Client: My target is a DUF2171 domain-containing protein from Acetobacteraceae: MTDVTQAMLGQDVIAAGSGRMGTLTAVNADGTIQITVDGPAESTFNIPLSWVQSTDGGKILLSHTVEDVQSYTPPA

My starting design is a 79-residue minibinder: SPNPRGMSEAELDRYFLQLQKDVKRAIRRAPISDALKRKFTQRLDLAWVLFKMGGIEEKAEVALKAQELMAEVRREAAQ

Folding the sequences together gives this model.
Amino acid sequence: MTDVTQAMLGQDVIAAGSGRMGTLTAVNADGTIQITVDGPAESTFNIPLSWVQSTDGGKILLSHTVEDVQSYTPPA
Amino acid sequence: SPNPRGMSEAELDRYFLQLQKDVKRAIRRAPISDALKRKFTQRLDLAWVLFKMGGIEEKAEVALKAQELMAEVRREAAQ
């Protein structure tokens, strides 16, 4: 299990099969993290912590793609 | 609307930057809920991420999707 901590805020978020998609901007108590994407509006997304494959090297590596983030629906 | 599949990569880059500005403006001005504005804005931001990652074919595909996004924004604004 990969732990993501408040000390990691601001680190690059790397999507599977691609490159940097944004920045880690929150670690939520409900088991999700917030990503602020590189778009001009700086939109945010909340995704499950379980999608974090690695935090090595000061980067948040996701096991999921940009397209997966786009289609994510949180559970009720 | 121009056809992105007929453009060079340089033309796509210039076109997408302008299209992005136009979609942002349309979303801002639309008489639609804040929730729907956020949904459209998220789609536009992810389109830009995919655009910058792609080669010429992927850029053209994303530009076509951004044209569709503009049409959706306009359709919602008209309701």
């Amino acid at each position: 299990m990969t732990d993501v901590t408040q000390a990691m805020l601001g680190q690059d978020v790397i999507a599977a099969g691609s490159g940097r998609m944004g920045t880690l901007t929150a670690v939520n108590a409900d088991g999700t993290i917030q990503i602020t994407v590189d778009g001009p509006a700086e939109s945010t997304f909340n995704i499950p912590l379980s999608w974090v494959q690695s935090t090595d090297g000061g980067k948040i590596l996701l096991s999921h793609t940009v397209e997966d983030v786009q289609s994510y629906t949180p559970p009720a | 609307s121009p056809n992105p599949r007929g453009m060079s990569e340089a033309e796509l880059d210039r076109y997408f930057l302008q299209l992005q500005k136009d979609v942002k403006r349309a979303i801002r001005r639309a008489p639609i809920s804040d929730a729907l504005k956020r949904k459209f804005t998220q789609r536009l931001d992810l389109a830009w991420v995919l655009f910058k990652m792609g080669g010429i074919e992927e850029k053209a595909e994303v530009a076509l999707k951004a044209q569709e996004l503009m049409a959706e924004v306009r359709r919602e604004a008209a309701q």

How does it sit on the target?

Consultant: It has no reliably predicted placement. All structures and binding effects here are computed, so experiments might show something different.

Client: Is binding preserved, improved, or reduced following K24L?

Consultant: Greatly improved, by prediction, and this variant becomes the baseline. The binder now takes a defined position, with L24 in its first helix against target loop residue P40. A nonpolar leucine probably suits the proline ring better than a charged lysine does.

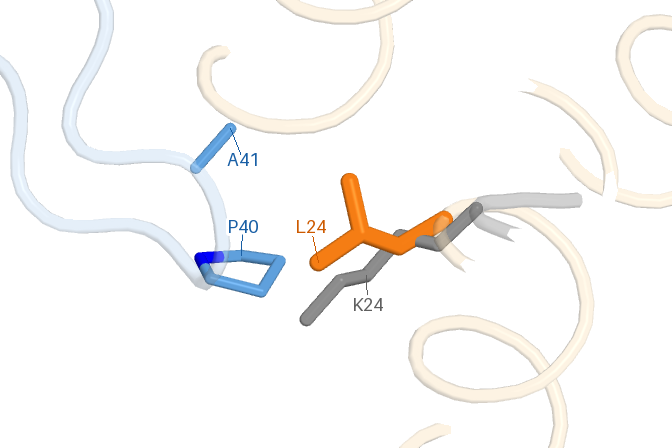
K24L beside target P40 and A41, with the old side chain gray, the new one orange and target residues blue. These views use one predicted model apiece and draw its polar contacts as dashes; the discussion ignores those that don't recur across predictions.

Client: Determine whether binding rises after W48V.

Consultant: No, predicted binding falls, so W48 stays. In the binder's second helix, tryptophan covers target D38 and G39, whereas valine meets only P40. Binder Q20, T41 and L46 also lose contacts, suggesting that the effect spreads along the interface.

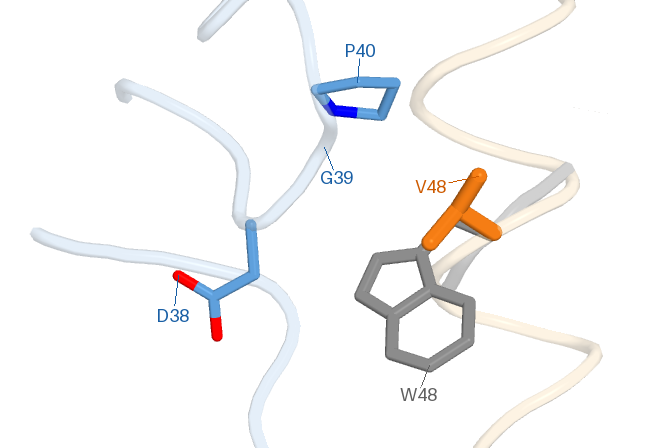
W48V with target D38, G39 and P40.

Client: Rate Q42I as positive, negative, or null for affinity.

Consultant: Negative, the predictions say. Binder Q42, in the second helix, rests against target S43 and F45 and hydrogen-bonds to the T44 backbone. Isoleucine keeps only F45 and has no polar group for that bond. Packing also shifts elsewhere, so the cost may have several sources.

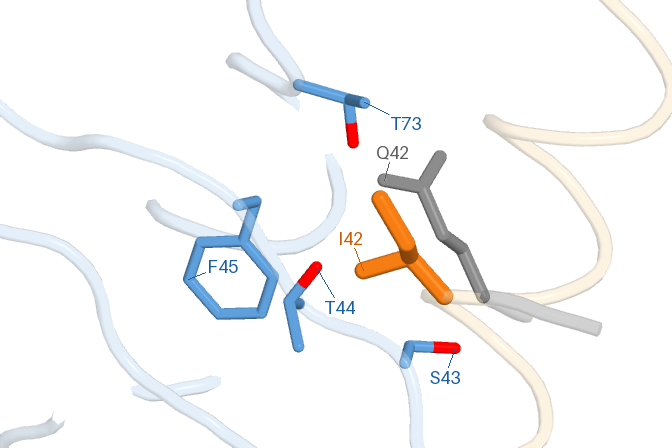
Q42I with target S43, T44, F45 and T73.

Client: What does R43E do to the strength of the complex?

Consultant: Nothing notable is predicted, and the baseline keeps R43. This second-helix arginine only grazes target Q70, and glutamate makes no lasting contact, which may be why reversing the charge matters so little.

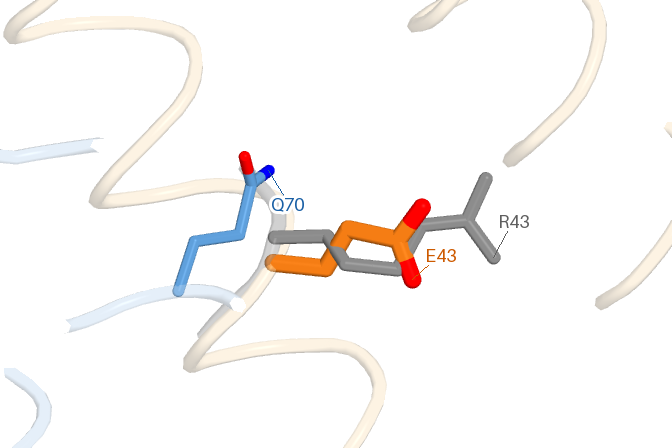
R43E with target Q70.

Client: What consequence does Q42Y have for binding?

Consultant: Modelled binding becomes much weaker. Like glutamine, tyrosine lies against target S43 and F45 and bonds to the T44 backbone, and it adds packing on T44. These contacts don't explain the drop.

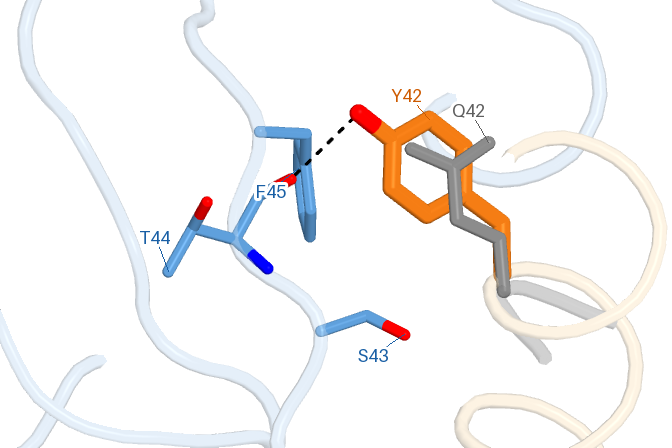
Q42Y with target S43, T44 and F45.

Client: Does K52Y make this a weaker binder?

Consultant: No, predicted binding is about the same, and K52 stays. This second-helix lysine forms a salt bridge with target D38 but also sits near the positive R20. Tyrosine engages neither, so losing an attraction and a repulsion together may even out.

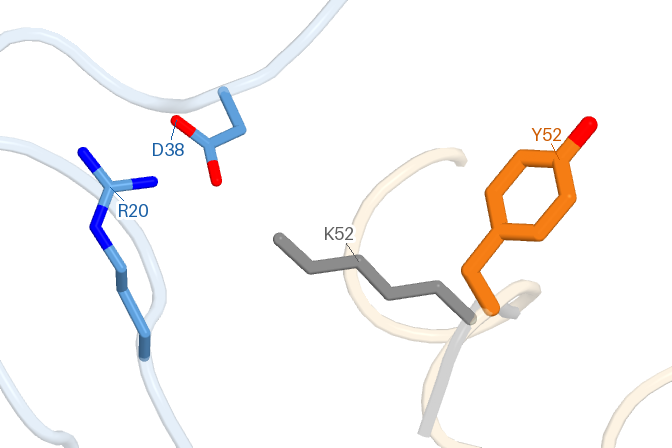
K52Y with target R20 and D38.

Client: Is binding preserved, improved, or reduced following R38H/D45F?

Consultant: Sharply reduced in the predictions, with no dependable pose left. Both positions are in the second helix. In the baseline, R38 bonds to the target's T44 backbone, while D45 bonds to the backbone of target A41, E42 and S43 and to the S43 side chain. Phenylalanine cannot supply that network, a plausible cause, though the two edits can't be separated.

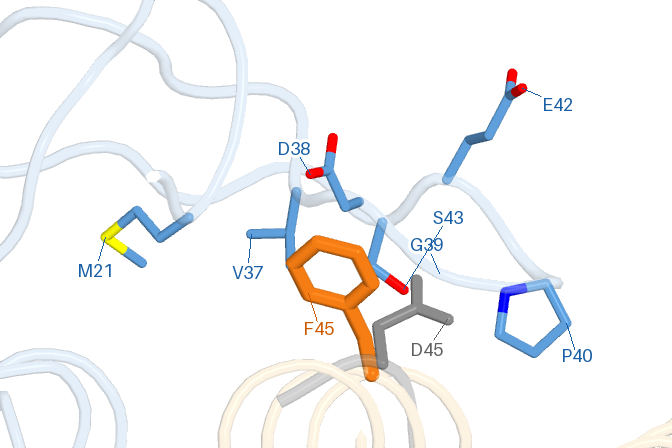
D45F, laid onto the earlier design's pose, with target residues including V37, G39, E42 and S43.

Client: Determine whether binding rises after G6N/D45N.

Consultant: No, it is expected to fall steeply, and the placement again becomes uncertain. Binder G6 is a loop residue with no stable target contact, so suspicion falls on D45N, without proof. Asparagine is close to aspartate in size but lacks the negative charge that suits a loop's backbone NH groups.

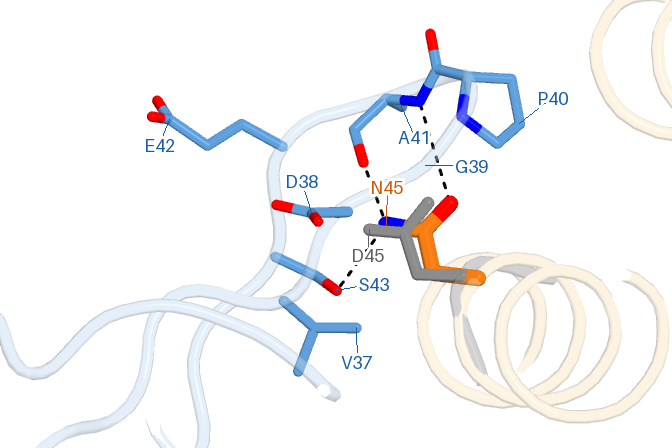
D45N with the target stretch from V37 to S43.

Client: Rate W48H/E58K as positive, negative, or null for affinity.

Consultant: Positive, as modelled, and both edits enter the baseline. H48 lies against target G39 and P40, where tryptophan covers D38 and G39. In the binder's third helix, E58 has no steady partner, but K58 forms a salt bridge with target E67. Either edit, or both, could account for the gain.

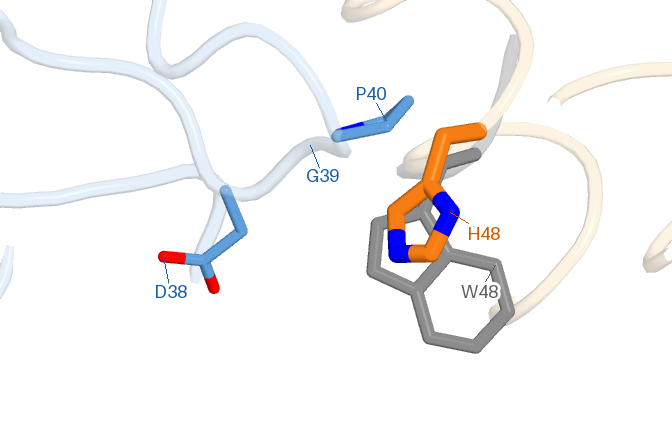
W48H with target D38, G39 and P40.

Client: What does Q42H/L46V do to the strength of the complex?

Consultant: It weakens the predicted complex. H42 lacks glutamine's bond to the target's T44 backbone. Binder L46, in the second helix, reaches target V37, F45, V69 and Q70, while the shorter valine meets V66 and Q70. The bridge from binder K58 to target E67 also goes, and neither edit can be blamed alone.

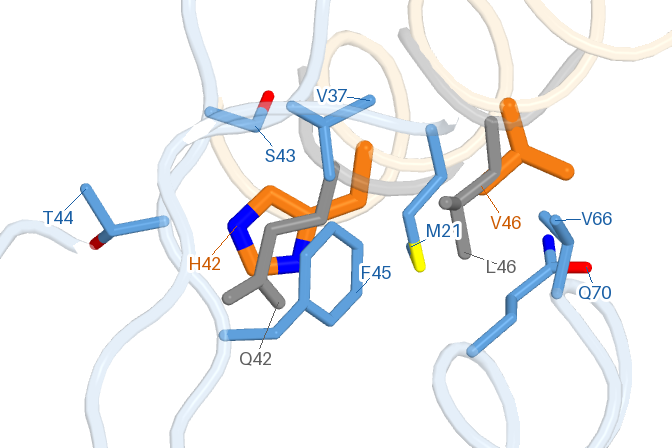
Q42H/L46V with target residues including V37, S43, T44, F45, V66 and Q70.

Client: What consequence does M53A have for binding?

Consultant: Computed binding becomes stronger, making this the baseline. Methionine, late in the second helix, touches target loop residues S18 and G19, and alanine keeps only S18. The contacts offer no clear reason for the gain.

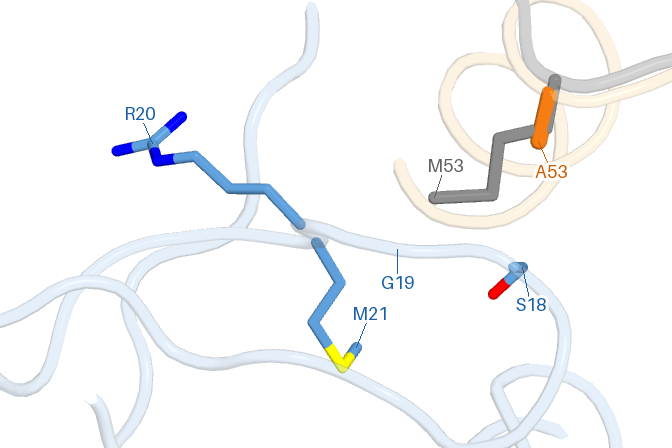
M53A with target S18, G19, R20 and M21.

Client: Does V49M make this a weaker binder?

Consultant: Yes, far weaker by prediction. Binder V49, in the second helix, fits among target M21, D38 and V66. Methionine loses V66, and nearby binder L46 loses target V37 and V66. Although binder H48 gains a bond to the target's D38 backbone, the longer side chain seems to upset a snug fit.

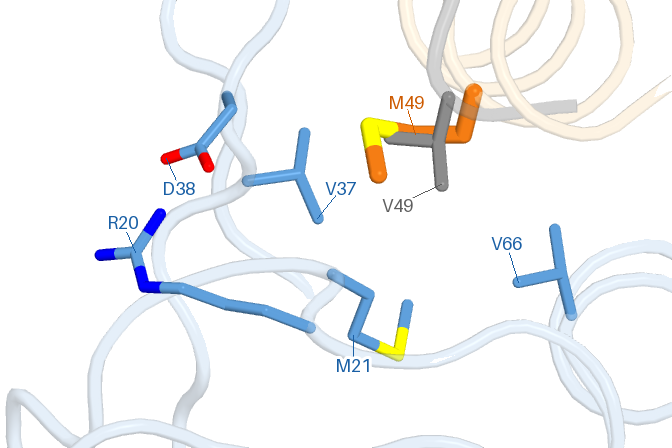
V49M with target R20, M21, V37, D38 and V66.

Client: Is binding preserved, improved, or reduced following A53W?

Consultant: Improved, according to the predictions, and W53 joins the baseline. Where alanine meets only target S18, tryptophan spreads over S18, G19 and R20 and hydrogen-bonds to the R20 backbone. Binder K52 also gains a salt bridge with target D38. Since alanine itself outranks methionine, shape and bonding probably count for more than size alone.

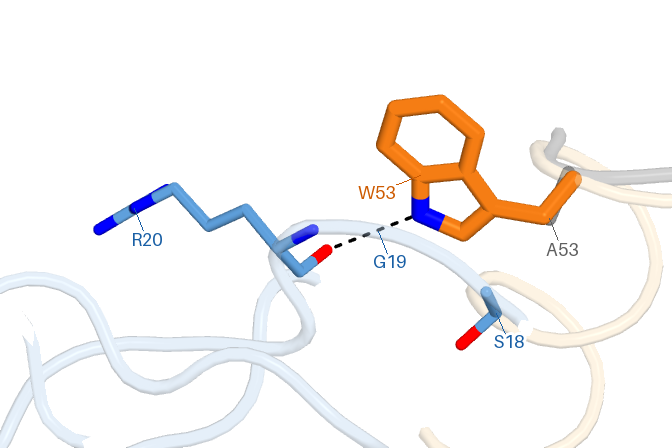
A53W with target S18, G19 and R20.

Client: Determine whether binding rises after L46I.

Consultant: No, predicted binding stays flat, and L46 remains. Isoleucine keeps target F45 and Q70 while trading V37 and V69 for V66, apparently an even exchange of hydrophobic contacts.

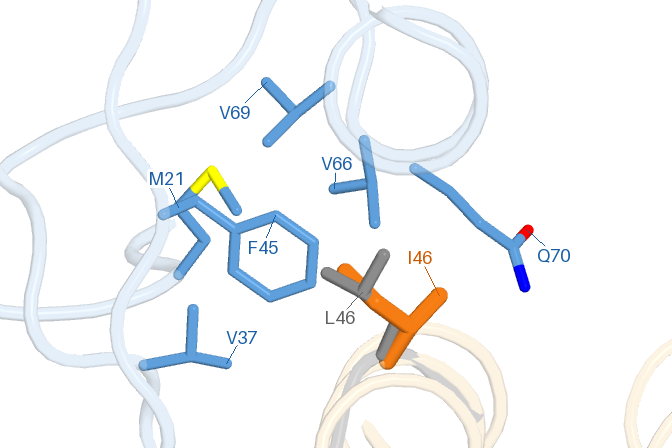
L46I with target M21, V37, F45, V66, V69 and Q70.

Client: Rate D45Q as positive, negative, or null for affinity.

Consultant: Strongly negative, as computed. Glutamine bonds to the backbone of target D38 and A41 but gives up aspartate's bonds to E42 and S43. Binder R38 also loses its bonds to target T44, and binder T41 its packing on A41. This edit isolates position 45, and suggests that the loop needs a short, charged side chain there.

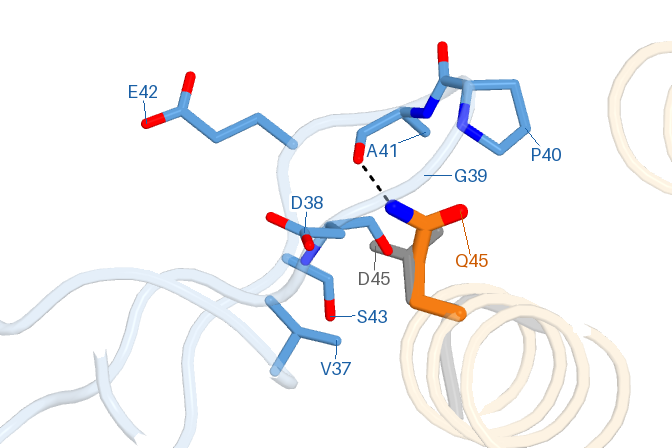
D45Q with the target stretch from V37 to S43.

Client: What does K58F do to the strength of the complex?

Consultant: It is predicted to weaken it. Phenylalanine merely brushes target E67, where lysine makes a salt bridge. That supports a contribution from the charge pairing.

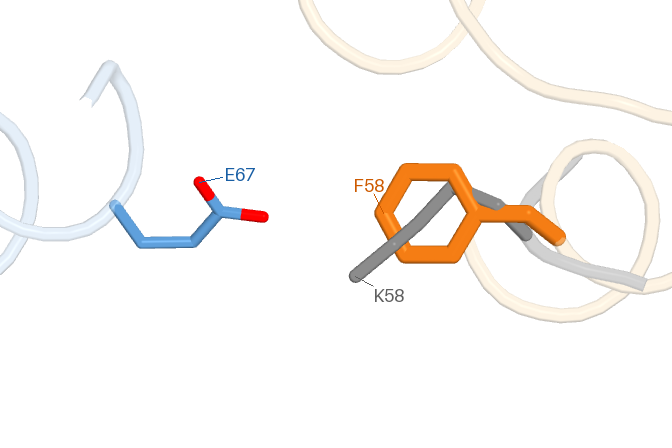
K58F with target E67.

Client: What consequence does R28W/L46I have for binding?

Consultant: Essentially none is expected, so the baseline holds. Binder R28, in the first helix, only skims target P40 and A41, and tryptophan finds no steady contact. I46 again trades target V37 and V69 for V66. As L46I is neutral alone, R28W appears to add little.

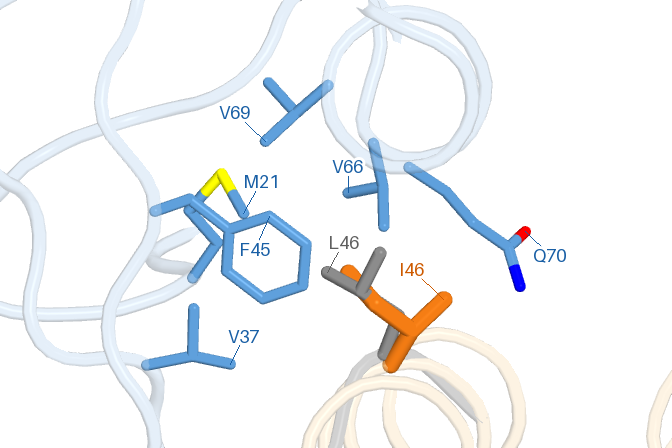
L46I with target residues including V37, F45, V66, V69 and Q70.

Client: Does K52H make this a weaker binder?

Consultant: No, modelled binding is about unchanged, and K52 is kept. Histidine loses the salt bridge to target D38 and gains no stable contact in return, so that bridge seems dispensable.

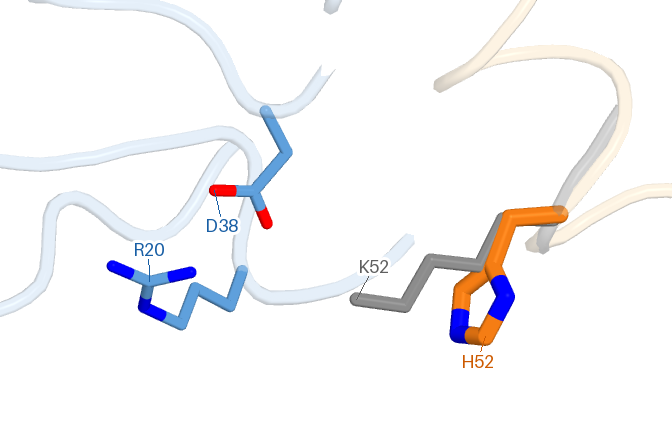
K52H with target R20 and D38.

Client: Which design ranks highest overall?

Consultant: The one carrying K24L/W48H/M53W/E58K, which has a confidently modelled interface and is predicted to bind far better than the start: SPNPRGMSEAELDRYFLQLQKDVLRAIRRAPISDALKRKFTQRLDLAHVLFKWGGIEKKAEVALKAQELMAEVRREAAQ

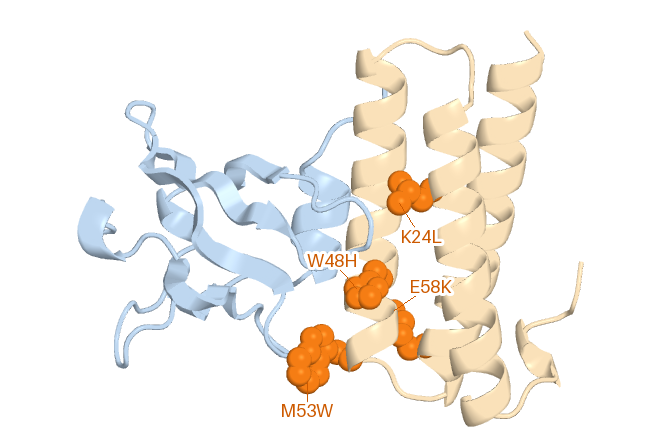
The whole final complex, with the target pale blue, the binder pale orange and the side chains of K24L/W48H/M53W/E58K as orange spheres.

Client: What does this target want from a binder?

Consultant: The predictions favor a helix laid along the target's loop from D38 to S43, with aspartate at binder position 45 bonding to the loop backbone. Beside it, they favor glutamine at 42, which joins binder R38 in bonding to target T44. Nonpolar side chains suit the surrounding surface: leucine at 24 against target P40, leucine or isoleucine at 46 against F45, and a compact valine at 49 between M21 and V66.

Farther out, they favor tryptophan at 53 over target S18 to R20, and lysine at 58 opposite E67. Histidine fits at 48, though its benefit is seen only together with K58. Binder positions 28, 43 and 52 tolerate the replacements tried.

They argue most strongly against replacing binder D45, or placing lysine at 24, tyrosine at 42 or methionine at 49. Isoleucine at 42, valine at 48, phenylalanine at 58 and the Q42H/L46V pair also lower predicted binding.